Researcher: The target is a CARDB domain-containing protein from Candidatus Micrarchaeota: MTTFHISTKFYPIRLNAFMRNEVELTIEIENTGKEPLWTQCEVAVPAAVSLAADKEVERGRINVGIVNPNEIMTKKCKIYGSAKSYPDVYSIKLTVYGFGKDAAIVAREDKTVELRCERIR

The starting nanobody, numbered sequentially, is: QVQLQESGGGLVQAGGSLRLSCAASGNIDENFVLGWYRQAPGKEREFVAGILNDAALYADSVKGRFTISRDNAKNTVYLQMNSLKPEDTAVYYCAATDLLSGVRYWGQGTQVTVSS

Predicted complex (target, then binder):
Amino acid sequence: MTTFHISTKFYPIRLNAFMRNEVELTIEIENTGKEPLWTQCEVAVPAAVSLAADKEVERGRINVGIVNPNEIMTKKCKIYGSAKSYPDVYSIKLTVYGFGKDAAIVAREDKTVELRCERIR
Amino acid sequence: QVQLQESGGGLVQAGGSLRLSCAASGNIDENFVLGWYRQAPGKEREFVAGILNDAALYADSVKGRFTISRDNAKNTVYLQMNSLKPEDTAVYYCAATDLLSGVRYWGQGTQVTVSS
């Protein structure tokens, strides 16, 4: 069974509550297996934030491309706050899918990361 | 629903080239792998090549000789087969696989025969 190693970071490290602003989520995906894989990353966010600036998008899929053995691919997406983004620690769910040559799912890795949302004084 | 129709097969001398085409109709989006399989007499159907968006993978036996490509405007996938060998003789099938559901759709196949 091939597996992925997923690393993440936010910049800036938190959202500001109750206003339009954004953070950039950087996702590093390493293929620790022996075969190249077509790779996709699904991102799911709570309804209090969005994956799009001008509409409510709670789920999106990123085409990572082919991740070769021992290769690390880096992808970025933005998470947007709005007037409804109350102070909380939001769970951002990542699912990385790997597909082998026969277009069969051969790897899945889940990761939950926390995004802090804080009120400005 | 997805429907697939292959064309371009035929008889070719060893060392020659052929280009297969597969016209796809129906609801195909960015979560579909479009690909080619082949089945020689007395053998099981085997993967030849696949493309997800712009990323292609190949069976080891054809890598470097075959190229898969896609024309999104025409909803058509191609297999350029170069340096053909008699062992490439098979019925070639186009396939579309929905990665979200796992459902696979098949064409009816096109015969490729490579003579010595």

Modeller: All structures and outcomes here are computed, with nothing measured in a lab.

Researcher: Assess whether I51L with L57M, both in CDR2, damages binding to the target.

Modeller: It doesn't; predicted binding improves, making this the incumbent, our best design so far. M57 keeps leucine's contacts with target P36, W38, I66 and K101 and adds L37, perhaps because methionine is longer and more flexible. Position 51 only grazes target W38 either way. Neither substitution can be credited alone.

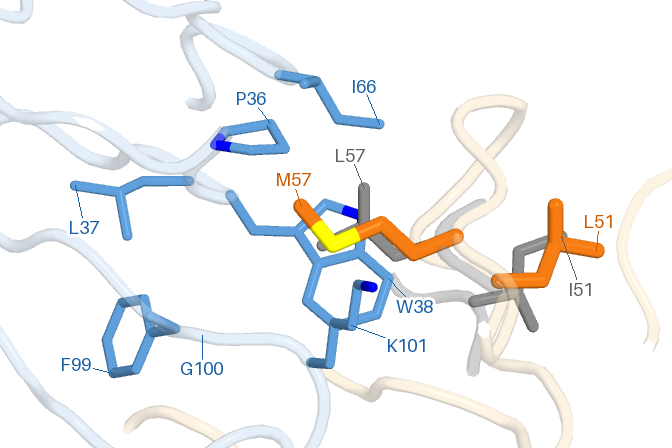
I51L and L57M near target P36, L37, W38, I66 and K101, with old side chains gray, new ones orange and target residues blue. Throughout, dashed lines are the polar contacts of just the one model drawn; some don't hold up in repeat predictions, and the text doesn't count them.

Researcher: Would the L100V variant, changed in CDR3, bind less well than the incumbent?

Modeller: No, it is predicted to bind better, and it becomes the incumbent. Both leucine and the shorter valine rest against target R61, so the contacts don't explain the gain.

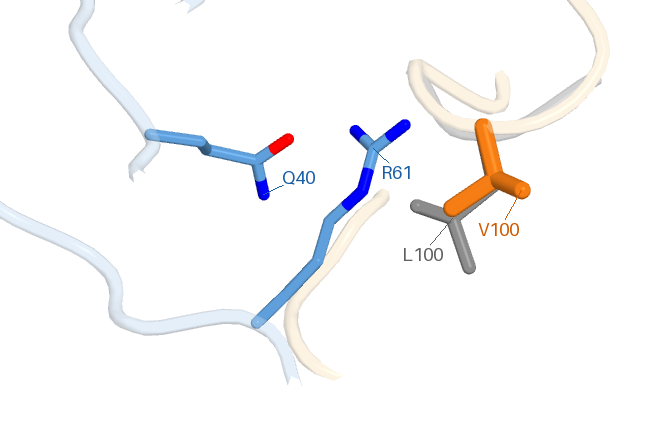
L100V with target Q40 and R61.

Researcher: With L51F, is binding tightened or loosened?

Modeller: Loosened, by the look of the prediction, so L51 stays. Phenylalanine also just brushes target W38. Binder F47 gains contact with W38, but binder A55 loses its backbone hydrogen bond to it, suggesting that the ring disturbs CDR2.

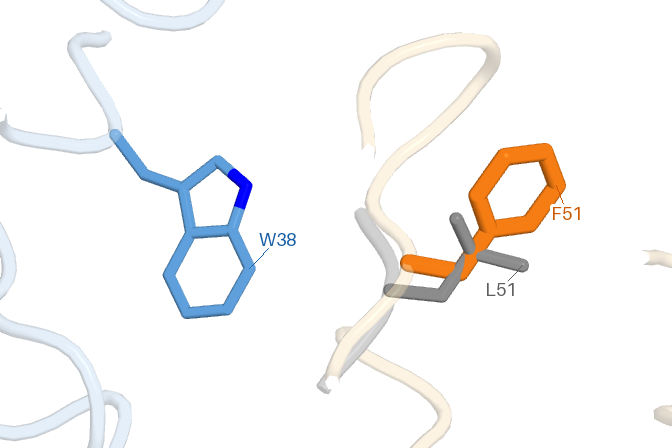
L51F with target W38.

Researcher: What's the verdict on N31T in CDR1 with A56V in CDR2?

Modeller: Unfavourable, with weaker predicted binding, so neither is kept. N31's amide hydrogen-bonds to target Q40, whereas threonine leans on target R61. Position 56 remains marginal to target W38 and I66. The pose shifts, and the binder's framework Y37 loses its hydrogen bond to target D102. Either substitution could be responsible.

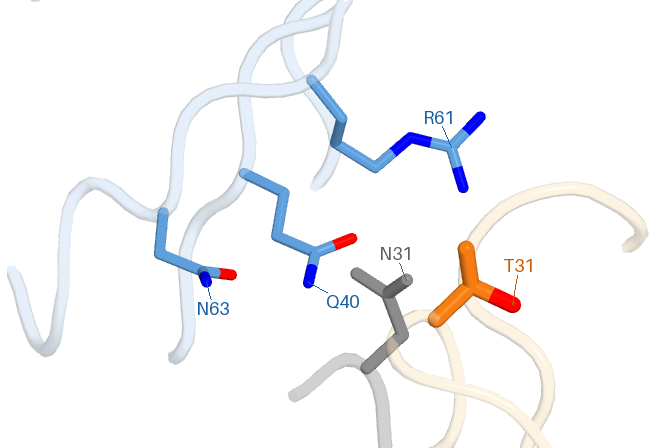
N31T with target Q40, R61 and N63.

Researcher: Is this a worse binder after V100D than the incumbent is?

Modeller: Yes, it is predicted to bind far worse, and V100 stays. Aspartate forms a salt bridge with target R61 in place of valine's packing, while binder E30 loses its backbone hydrogen bond to target N63. The charge pair may not repay the cost of pulling water away from a carboxylate.

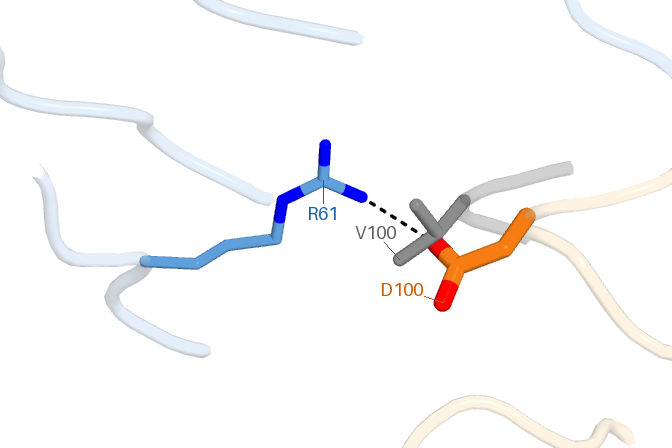
V100D with target R61.

Researcher: Classify the V33Y variant, in CDR1, as affinity-enhancing, affinity-reducing or neutral.

Modeller: Strongly affinity-reducing in the prediction, so it is dropped. Valine sits against target W38 and A103. With tyrosine, the complex has no reliable placement, leaving no contacts to compare. A broad, rigid ring may not fit there.

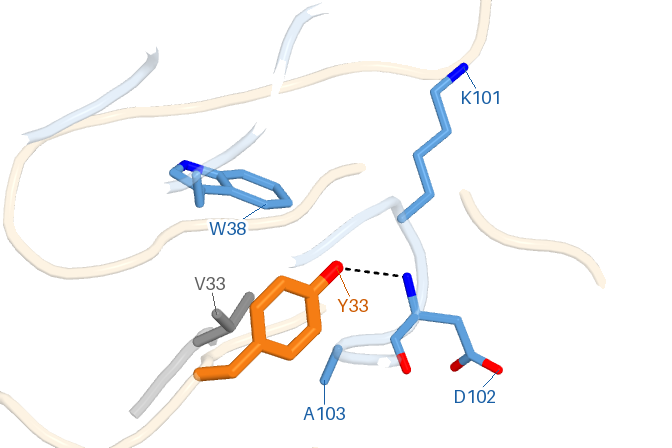
V33Y with target W38, K101, D102 and A103.

Researcher: Assess whether L52F, in CDR2, damages binding.

Modeller: It does; predicted binding suffers badly, and L52 stays. Leucine lies against target W38, and phenylalanine also reaches target Q40 and F99. But binder E30 and Y37 lose their hydrogen bonds, and binder V100 leaves target R61. The added bulk seems to gain local contact at the expense of the wider fit.

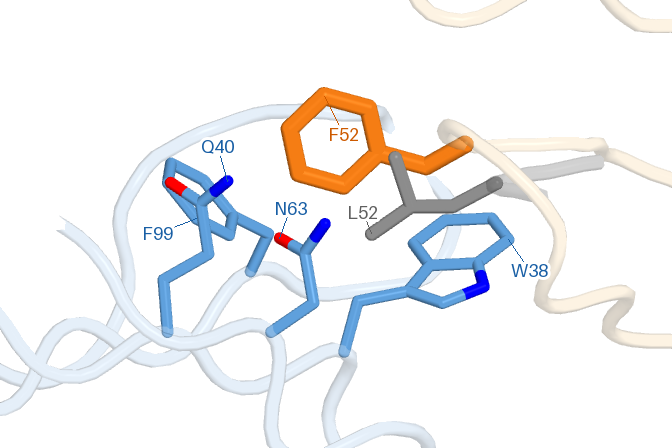
L52F with target W38, Q40, N63 and F99.

Researcher: Would the R104D variant, changed in CDR3, bind less well than the incumbent?

Modeller: Yes, far less well by prediction, so R104 stays. Arginine makes a salt bridge with target D102 and hydrogen-bonds to its backbone. Aspartate, short and negative like D102, loses both and only skims target A103. The pose shifts too, consistent with that charge pair being an anchor.

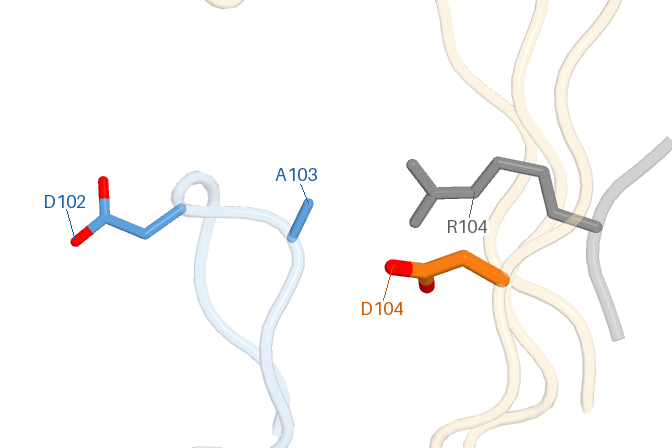
R104D with target D102 and A103.

Researcher: With A56I and, in CDR3, L99M, is binding tightened or loosened?

Modeller: Loosened, according to the model, and the incumbent stands. Isoleucine at 56 stays at the fringe of the interface. Binder L99 contacts target Q40 and F99, whereas methionine lies along target Y97, G98 and F99. CDR1 changes partners, with binder N31 bonding to target R61 instead of Q40. The two substitutions' effects can't be separated.

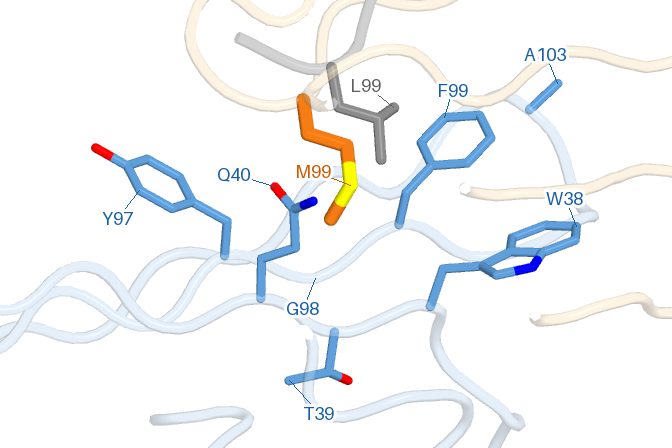
L99M with target Q40, Y97, G98 and F99.

Researcher: What's the verdict on V33R?

Modeller: Favourable: predicted binding improves, giving a new incumbent. Arginine keeps valine's packing on target W38 and A103 and adds a hydrogen bond to the backbone of target K101, although binder M57 loses touch with K101. Unlike tyrosine, its slender, flexible chain can probably thread past W38 and deliver a polar tip to the loop.

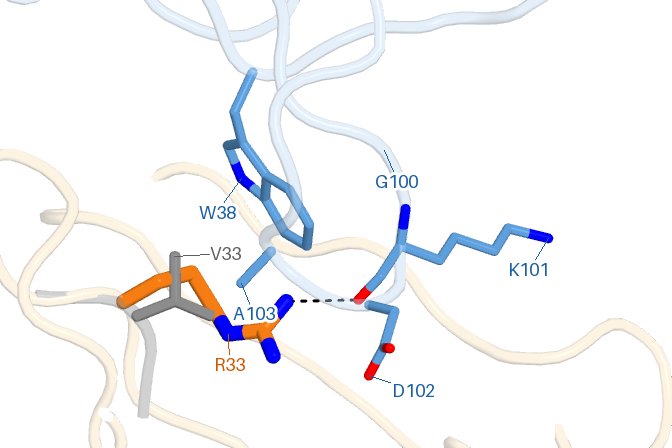
V33R with target W38, K101, D102 and A103.

Researcher: Is this a worse binder after R33V with M57L than the incumbent is?

Modeller: Yes, it binds worse in the prediction, so R33 and M57 remain. Valine gives up the hydrogen bond to target K101, and leucine trades contact with target L37 for K101. Undoing V33R could account for the decline, so methionine's own contribution remains uncertain.

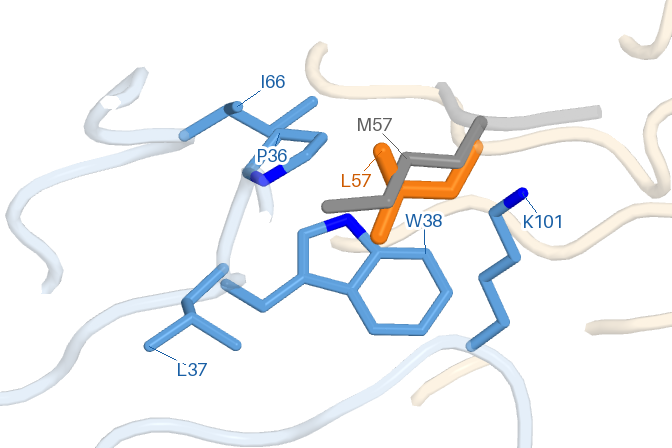
M57L with target P36, L37, W38, I66 and K101.

Researcher: Classify the A59S variant, in CDR2, by its effect on affinity.

Modeller: Neutral, as predicted affinity is about the same, and the incumbent stays. Alanine hardly reaches target K101, and serine has no consistent target contact. The salt bridge from binder D60 to K101 also disappears, suggesting that it contributes little.

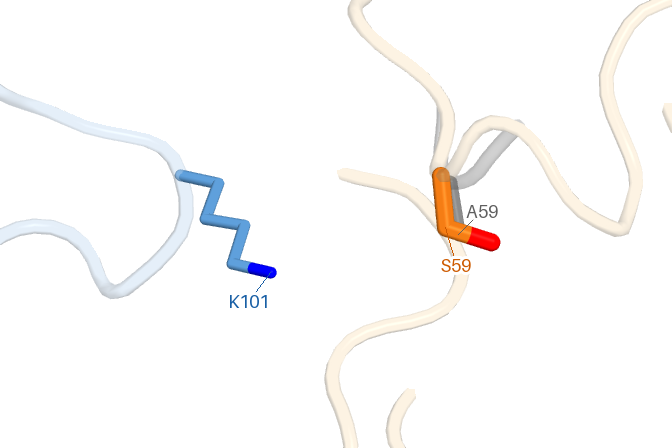
A59S with target K101.

Researcher: Assess whether L99M with R104Y damages binding.

Modeller: It does; modelled binding suffers greatly, and neither is kept. Methionine leaves target Q40 and contacts target G98 and F99. Tyrosine settles against target F99 and A103 but gives up arginine's bonds to target D102, which also loses its hydrogen bond from binder Y37. That echoes R104D, though this round doesn't isolate R104Y.

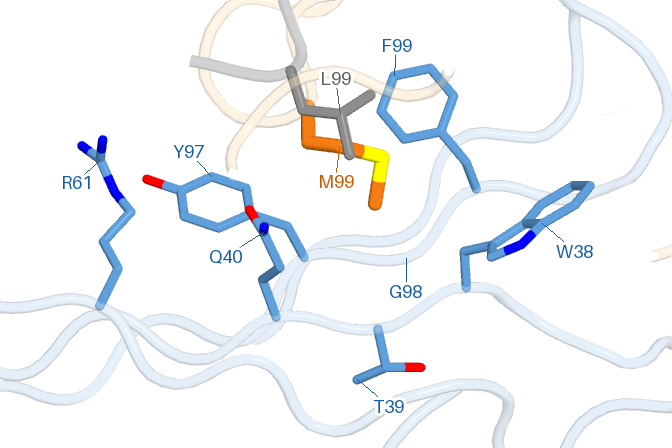
L99M with target Q40, G98 and F99.

Researcher: Would the variant with R33A and, in CDR3, T97V bind less well than the incumbent?

Modeller: Yes, it is expected to bind far less well, so both are dropped. Alanine scarcely reaches target W38 and A103 and loses the bond to target K101. V97 touches target A103 as threonine does, but lacks its hydroxyl. Binder E30 and Y37 lose their hydrogen bonds too. A gap at 33 is a plausible cause, but T97V may share the blame.

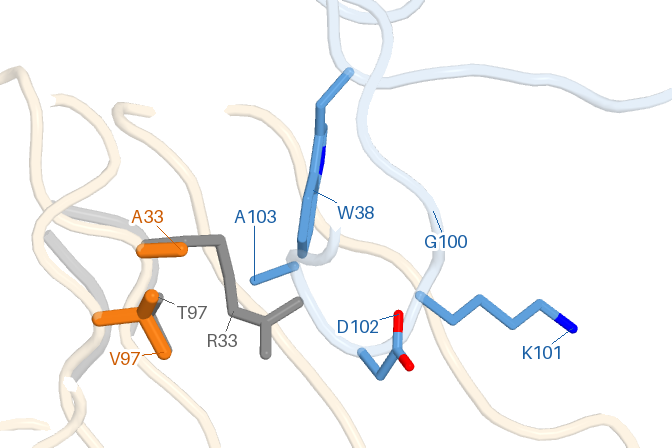
R33A and T97V with target W38, K101 and A103.

Researcher: With N31D, is binding tightened or loosened?

Modeller: Greatly loosened, going by the prediction, so N31 stays. Aspartate loses the hydrogen bond to target Q40 and makes only glancing contact with target R61. Hydrogen bonds from binder E30, Y37 and Y58 go as well. The two side chains are nearly the same shape, so the new charge or the missing amide donor probably matters.

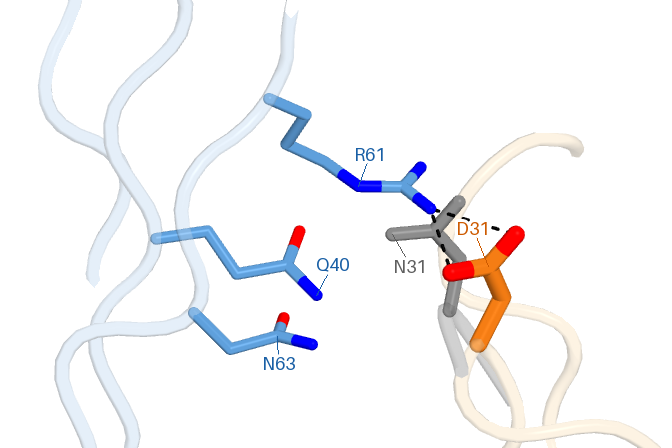
N31D with target Q40, R61 and N63.

Researcher: What's the verdict on M57W?

Modeller: Unfavourable, with much weaker predicted binding, so M57 stays. Methionine fits against target P36, L37, W38 and I66, while the tryptophan variant finds no dependable binding position. This patch accommodates leucine or methionine, but a rigid double ring may be too large.

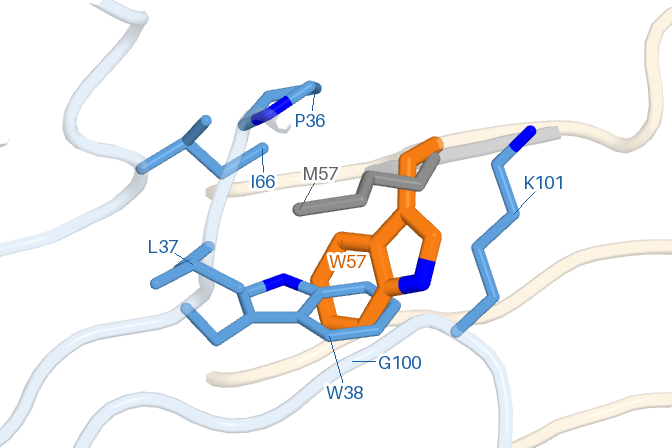
M57W laid onto the incumbent's pose, with target P36, L37, W38 and I66.

Researcher: Which design comes out best overall?

Modeller: The one carrying V33R, I51L, L57M and L100V. It has a confidently modelled interface and is predicted to bind far better than the start.

Its sequence is: QVQLQESGGGLVQAGGSLRLSCAASGNIDENFRLGWYRQAPGKEREFVAGLLNDAAMYADSVKGRFTISRDNAKNTVYLQMNSLKPEDTAVYYCAATDLVSGVRYWGQGTQVTVSS

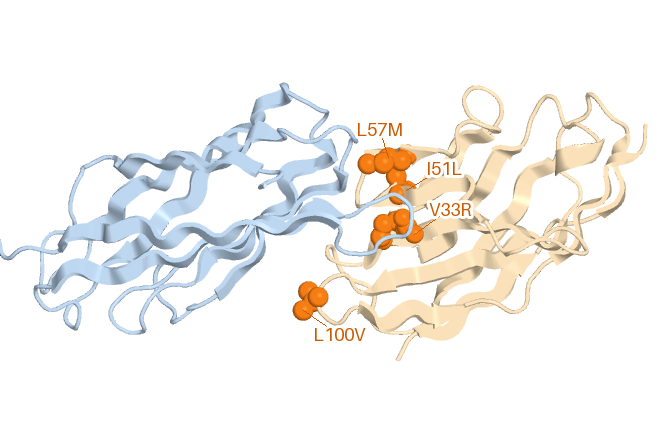
The final complex, with the target pale blue, the binder pale orange and side chains that differ from the start as orange spheres.

Researcher: What does this target want from a binder?

Modeller: The predictions favour non-aromatic side chains around the target's strand residues W38 and I66: leucine at binder 52 and methionine, or possibly leucine, at 57, with binder A55 bonding to W38 through its backbone. At binder 33 they favour arginine, which both packs on W38 and hydrogen-bonds to the target's K101 backbone.

Along that target loop, they favour a positive side chain at binder 104 pairing with D102, supported by a hydrogen bond from binder Y37. Elsewhere they favour a neutral amide at binder 31 for target Q40 and a small hydrophobic residue at binder 100 against target R61. Binder L99 against target F99 is retained, though it is never varied alone.

They disfavour the aromatic substitutions tried at binder 33, 51, 52 and 57, and aspartate at 31, 100 and 104, even where it adds a salt bridge. An extra contact seems to help only when the surrounding hydrogen bonds survive.